Side-chain swaps in a minibinder against a RibD C-terminal domain protein

The target was a RibD C-terminal domain protein from an uncultured bacterium.

Target sequence: MKTFIIAALTADGYIGQDASHLATRWTSHADKVFFSQKTKEAGAAIFGRTTFETFNRALPGRRTIVYTSRPESVTVEGVETIGGSPQEVIEKLEAESVERLAICGGAHVYAEFLQADLVDEIFINIHPVVFGAGVPLFREPVQRTLELLEAKQIGDGTVMLHYAVKKD

Starting binder sequence: MSEEEILERAKESIIIASILLSILKNNLEKLSEEEFEKIIKIFYEIQKFVEDNVNFLKKKPKIYNTLWDMFETSYDYTAKFQKIQEEQ

Modelled complex:
């Protein structure tokens, strides 16, 4: 199974002004199209509960999975829950024949999967917006070396960066 | 806006989005870049309205999910249109 982080960042490196900031309110249309297409191509998208609650709906054309220890707290029709360690999540989804998994945040979920060495690729869409303060891409310390695979303007002043994660 | 006004505008937006999706479905290869952008701008305006009222509209799942499904469909057409432009 292949895994990738997909994230929208401001030019100064934030994924939101706070944990409840709905990403679609500040992200470009190019990012929305890119996100929709990439997560549909993957077929499965995993979100932390706080991030999920900002939009609170099933996403069509892909499995919408909320990463939580409290599955009873997610009552939205058409949404799945999964718990356990990142490694246990990967094992469960591999057993279901999932070939690709989009890791869609927030900052805690991004960090957990990267810390566990369970991220193969990273897509970052850099936006022509600055916040000056806010939620970082990774909530916890991580250190990894990346290899740049592609950098591309995708419209609306948005630059897509595609990295491979170098394994330890 | 009152809750009644938000609901009425959301219902009108579904009608407008439905017409625009029909135009895209039937004419995608014939649209100029300018014409396509005008159509997508209307989806942007509807989406901003929904986002500005998300706390209320989330409580109306039929309307909320219908609108978001239409936005997702418009993203599919945007990706298709971009491919058509690249092949030309």
């Amino acid at each position: 199974m292949k895994t990738f982080i997909i994230a929208a960042l401001t030019a100064d490196g934030y994924i939101g002004q706070d944990a409840s900031h709905l990403a679609t309110r500040w992200t470009s249309h190019a990012d929305k199209v890119f996100f929709s297409q990439k997560t549909k191509e993957a077929g499965a998208a995993i979100f932390g509960r706080t991030t999920f609650e900002t939009f609170n709906r099933a996403l069509p054309g892909r499995r919408t999975i909320v990463y939580t220890s409290r599955p009873e707290s997610v009552t939205v029709e058409g949404v799945e829950t999964i718990g356990g360690s990142p490694q246990e999540v990967i094992e469960k989804l591999e057993a279901e024949s999932v070939e690709r998994l989009a890791i869609c945040g927030g900052a805690h979920v991004y960090a957990e999967f990267l810390q566990a060495d369970l991220v193969d690729e990273i897509f970052i869409n850099i936006h022509p917006v600055v916040f000056g303060a806010g939620v970082p891409l990774f909530r916890e310390p991580v250190q990894r070396t990346l290899e740049l695979l592609e950098a591309k303007q995708i419209g609306d002043g948005t630059v897509m960066l595609h990295y491979a994660v170098k394994k330890d | 806006m009152s809750e009644e006004e938000i609901l009425e505008r959301a219902k009108e937006s579904i009608i407008i989005a439905s017409i625009l999706l029909s135009i895209l479905k039937n004419n995608l290869e014939k649209l100029s870049e300018e014409e396509f952008e005008k159509i997508i701008k209307i989806f942007y305006e509807i989406q901003k309205f929904v986002e500005d009222n998300v706390n209320f509209l989330k409580k109306k799942p039929k309307i909320y999910n219908t609108l978001w499904d239409m936005f997702e469909t418009s993203y599919d057409y945007t990706a298709k249109f971009q491919k058509i432009q690249e092949e030309q």

All structures and binding effects described here were computed, not measured.

The first mutant, D69K with E72D, ranked level with the parent sequence. Binder position 69 only grazed the target's Pro60 with either side chain. Asp72, though shorter than glutamate, kept the hydrogen bond to the target's Ser36 and the salt bridges to Lys40 and Arg62, suggesting that either acid suited this basic patch.

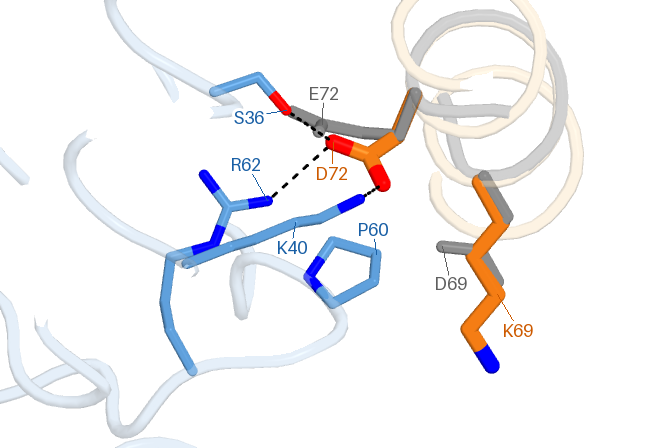
E72D and D69K near target Ser36, Lys40, Pro60 and Arg62, with old side chains gray, new ones orange and target residues blue. The close-ups each come from a single predicted structure, whose polar contacts are dashed; the discussion ignores those that don't recur across predictions.

For Y44R, Y64Q and E72V together, the predicted effect was negative. In the binder's second helix, Arg44 kept tyrosine's contacts with the target's His29 and added a salt bridge to Asp156. In the third helix, however, Gln64 lost tyrosine's hold on the target's Phe55 backbone and Arg57, while nonpolar Val72 gave up the bonds to Ser36, Lys40 and Arg62. These losses probably outweighed the new charge pair.

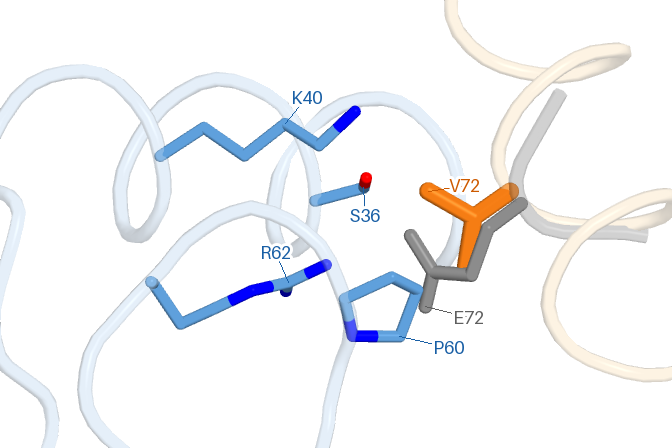
E72V with target Ser36, Lys40, Pro60 and Arg62.

A mutant carrying Y64R and Y75M ranked far lower. Binder Arg64 bonded to the target's Asn56 backbone instead of Phe55 and left Arg57, whose like charge may have repelled it. Binder Met75 still lay against the target's Lys32, Val33 and Ser36 but missed His29, which the broad tyrosine ring had covered.

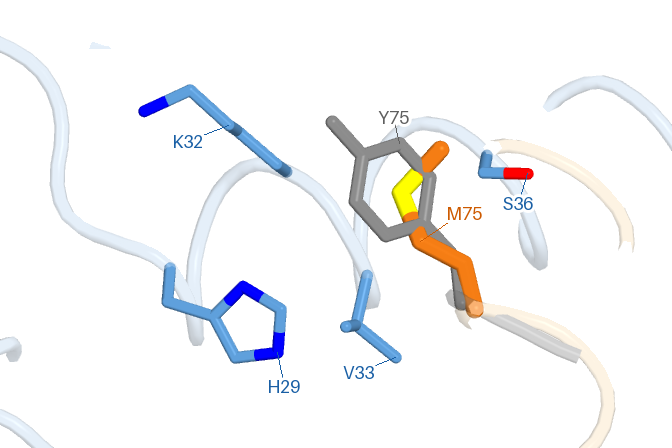
Y75M with target His29, Lys32, Val33 and Ser36.

Y44M with K48E was predicted to boost binding, and this mutant became the parent sequence. Binder Met44 rested against the target's His29 without tyrosine's hydrogen bond, so that bond appeared dispensable. Binder position 48 had no lasting target contact as lysine or glutamate. The contacts did not explain the gain.

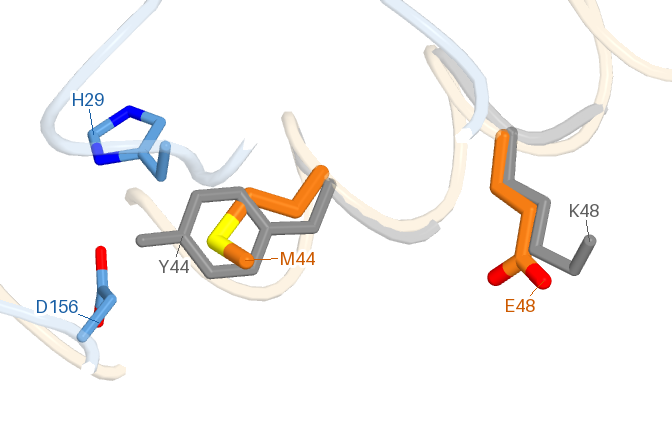
Y44M and K48E with target His29 and Asp156.

Pairing E8K with W68L left the ranking essentially unchanged. Position 8, in the binder's first helix, lay outside the interface. Binder Leu68 lost tryptophan's contact with the target's Thr24 but stayed against Arg57 and hydrogen-bonded to it through its own backbone. Binder Asp69 also formed a salt bridge to that arginine, perhaps compensating for the missing ring.

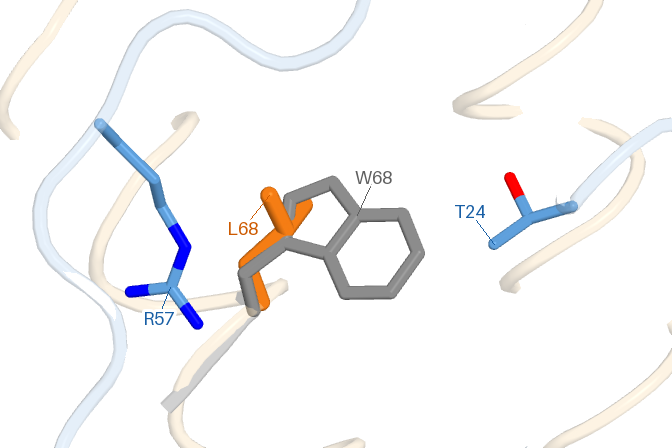
W68L with target Thr24 and Arg57.

The predicted effect of E51F, Y64L and D76A was strongly negative. Binder Phe51 still touched the target's Thr24 and Arg25, but lost glutamate's hydrogen bond to Thr24 and its contact with Leu22. Binder Leu64 came away from the target, and Ala76 could neither hydrogen-bond to the target's Gln37 nor pair with Lys40. Stripping polar groups from several sites at once probably accounted for the drop.

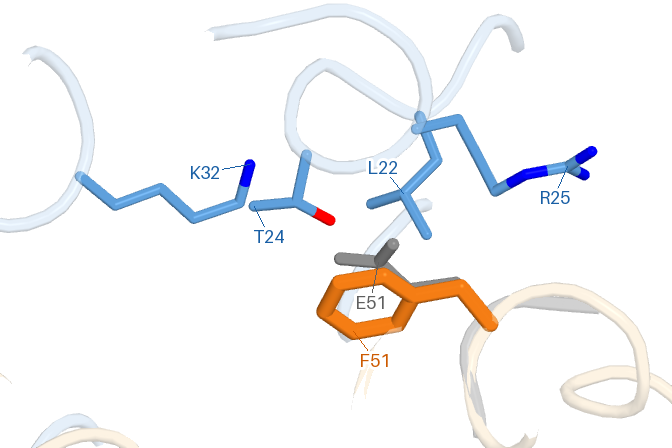
E51F with target Leu22, Thr24, Arg25 and Lys32.

M44Q, V54I and E86A made a mutant that ranked alongside the parent sequence. Binder Gln44 met the target's His29 much as methionine had. Binder Ile54 only brushed the target's Leu22 and Thr54, where valine had nestled against Leu22, while nearby Lys58 of the binder gained contacts with the target's Thr54 backbone and Asn56. Binder position 86 stayed clear of the target.

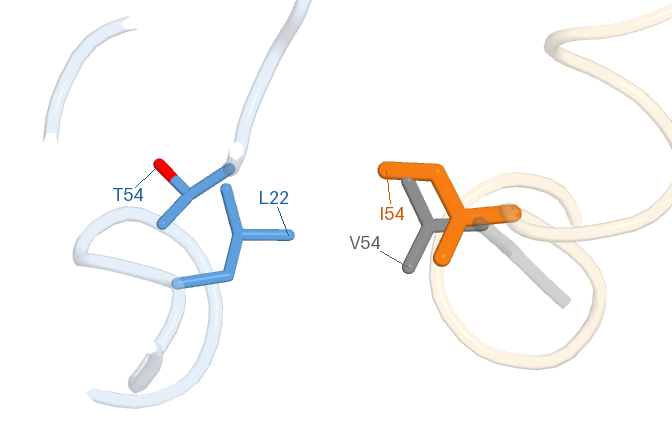
V54I with target Leu22 and Thr54.

Y75R with A79L was predicted to diminish binding sharply. Like methionine before it, binder Arg75 failed to reach the target's His29, and it also put a positive charge beside Lys32. The bulkier Leu79 added contact with the target's Val33, but the binder's Asp76 lost its hydrogen bond to Gln37. The result again suggested a need for the ring at 75, although neither swap was tested alone.

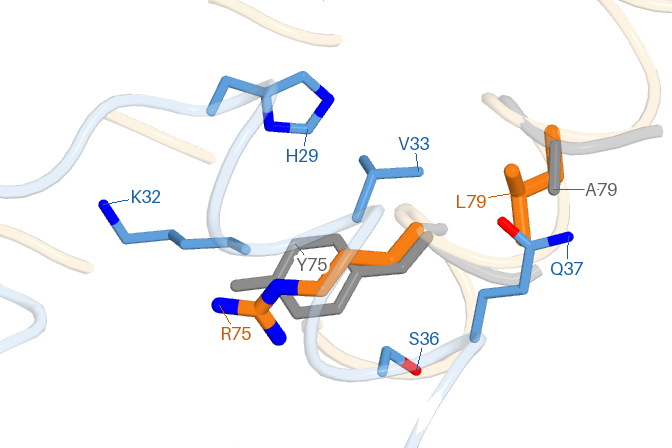
Y75R and A79L with target His29, Lys32, Val33, Ser36 and Gln37.

The mutant combining Q47N and Y64F ranked lower. The shorter binder Asn47 hardly reached the target's Lys32, which glutamine had lain against. Binder Phe64 kept a ring against the target's Arg57 but had no hydroxyl to bond to the Phe55 backbone. The binder's Lys58 also lost its bond to the target's Glu53 backbone, hinting at a looser grip on this stretch.

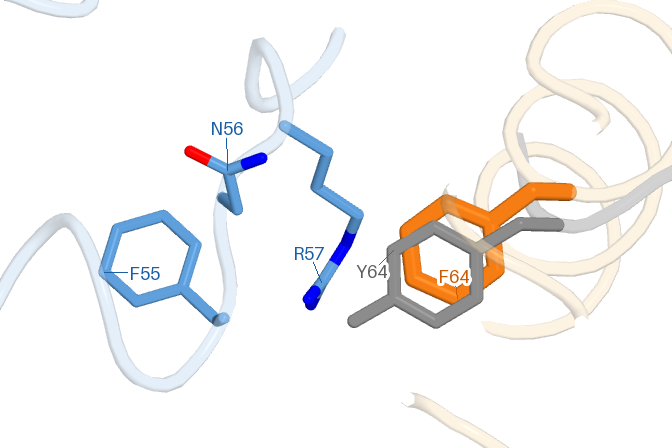
Y64F with target Phe55, Asn56 and Arg57.

For Q47L, V54I and W68L, the predicted effect was positive, and all three passed into a new parent sequence. Binder Leu47 lay against the target's Lys32, whose hydrocarbon stem can suit a nonpolar partner, while Ile54 again made only glancing contacts. Binder Leu68 regained its backbone bond to the target's Arg57, with Asn65 touching that arginine and Asp69 pairing with it. The binder's Glu51 also formed a salt bridge to the target's Arg25. V54I and W68L had each appeared in neutral mutants, so the gain may have come from Q47L or from the combination.

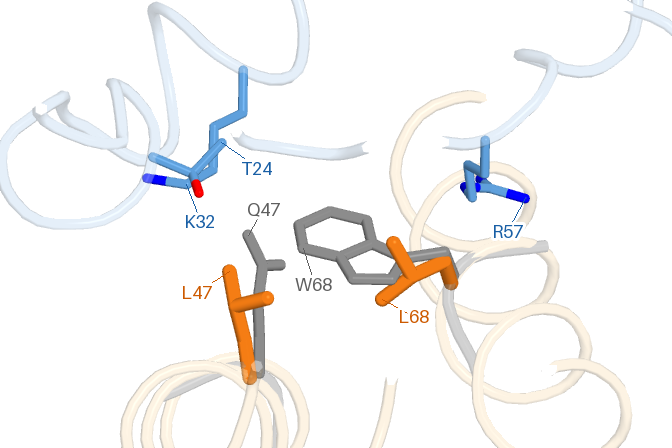
W68L and Q47L with target Thr24, Lys32 and Arg57.

K58L and Y64F together were predicted to diminish binding. Binder Lys58 had hydrogen-bonded to the backbone of the target's Glu53 and Thr54 and leaned on Phe55 and Asn56, whereas leucine merely skimmed the latter pair. Binder Phe64 again lacked the bond to Phe55. Exposed backbone carbonyls need hydrogen-bond donors, and both swaps removed one.

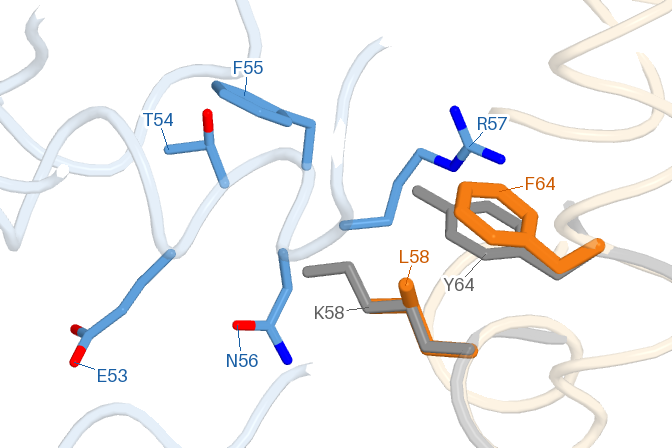
K58L and Y64F with target Glu53, Thr54, Phe55, Asn56 and Arg57.

A mutant with E51D, Y64A and D76E fell below the parent sequence. Binder Asp51 kept the hydrogen bond to the target's Thr24 but lost the salt bridge and backbone bond to Arg25, and Ala64 scarcely met the target's Arg57. Binder Glu76 still paired with the target's Lys40 but no longer bonded to Gln37. Length may therefore have mattered for these acids, though the missing tyrosine could also explain the decline.

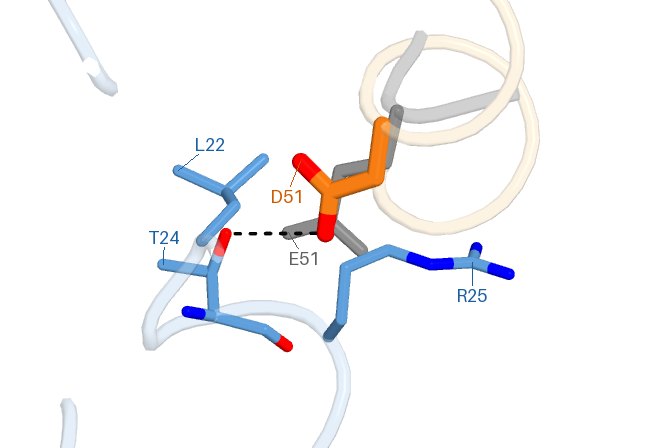
E51D with target Leu22, Thr24 and Arg25.

The predicted effect was also negative for E51D, Y64H and A79L. Binder Asp51 lost the same bonds to the target's Arg25, and His64, though aromatic and polar, found no stable target contact. Binder Leu79 reached the target's Val33, and once more Asp76 of the binder lost its bond to Gln37, suggesting that extra bulk at 79 disturbed it.

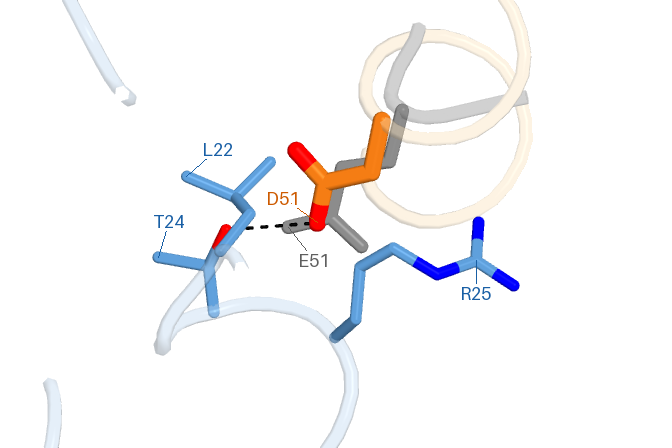
E51D beside target Leu22, Thr24 and Arg25.

L31M, E37D and K38E had a neutral predicted effect. These binder positions, in a loop and the second helix, made no sustained contact with the target before or after.

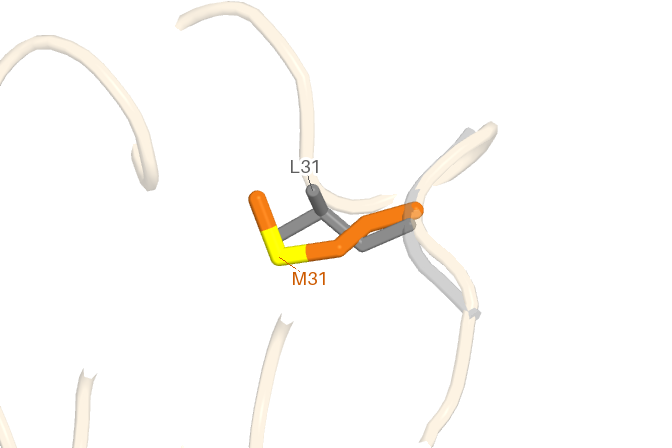
L31M, with no target residue close enough to draw.

S13N with E86A ranked about the same as the parent sequence. Neither binder position engaged the target, and a new hydrogen bond from the binder's Glu51 to the target's Arg25 backbone brought no evident benefit.

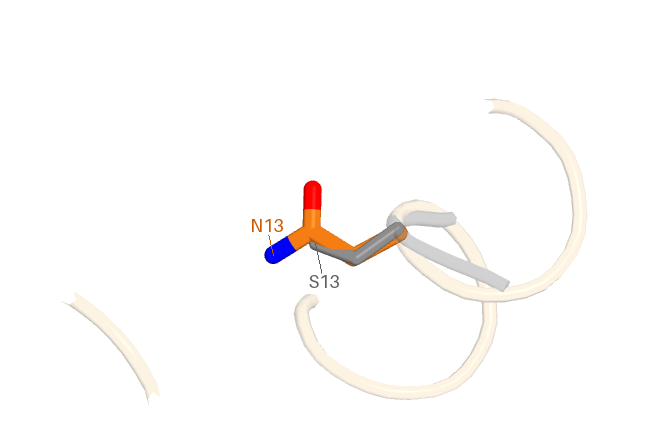
S13N, with no target residue near enough to show.

Predicted binding held steady with K25E and K60H. Both binder lysines, in the first helix and a loop, lay off the interface, as did their replacements, which probably explained why the change in charge mattered little.

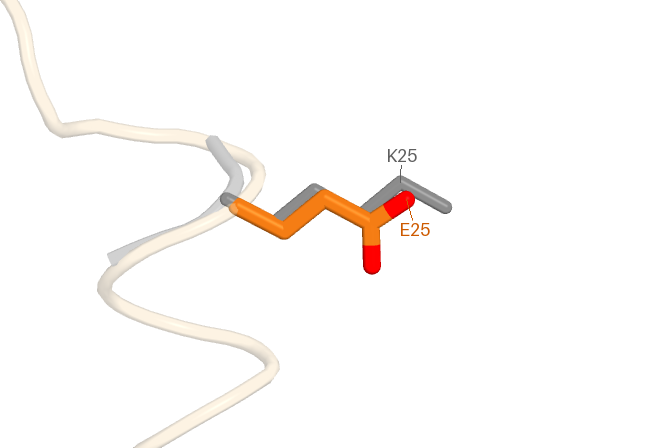
K25E, with no target residue within drawing range.

Combining L31M, E37D and E87A made no appreciable difference to the ranking. Old and new side chains alike lacked steady contact with the target.

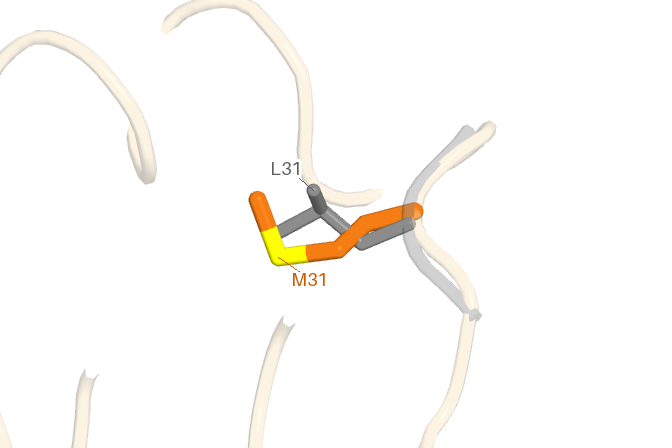
L31M, too far from the target for any of its residues to appear.

The best design carried Y44M, Q47L, K48E, V54I and W68L. It ranked far higher than the starting binder, and its interface was predicted with confidence.

Final binder sequence: MSEEEILERAKESIIIASILLSILKNNLEKLSEEEFEKIIKIFMEILEFVEDNINFLKKKPKIYNTLLDMFETSYDYTAKFQKIQEEQ

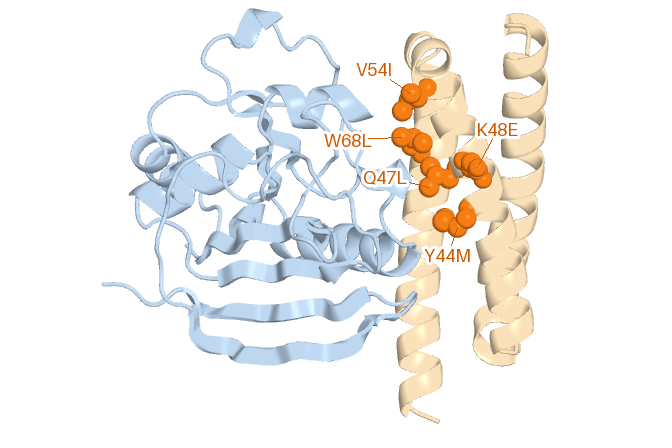
The final complex, with the target pale blue, the binder pale orange and side chains that differ from the start as orange spheres.

The predictions favor a binder that meets this target with its second and third helices. Against the target helix bearing His29, Lys32 and Val33, they favor Tyr75 on the binder, flanked by Ile40, Leu47, Thr78 and a small Ala79, with methionine or glutamine at 44. The target's basic residues call for binder acids: Glu51 and Asp52 for Arg25, glutamate or aspartate at 72 for Lys40 and Arg62, and Asp76 for Lys40 and neighboring Gln37. Along the target's backbone from Glu53 to Phe55, the favored donors are the binder's Lys58 and Tyr64, while Asn65, Leu68 and Asp69 join that tyrosine around the target's Arg57.

The predictions argue against replacing Tyr64 or Tyr75, putting nonpolar side chains at binder positions 51, 58, 72 or 76, shortening 47 or 51, lengthening 76, or enlarging 79. Every mutant had several swaps, so these remain inferences, best supported for Tyr64, whose every replacement came in a lower-ranked mutant. Swaps away from the interface mostly left predicted binding unchanged.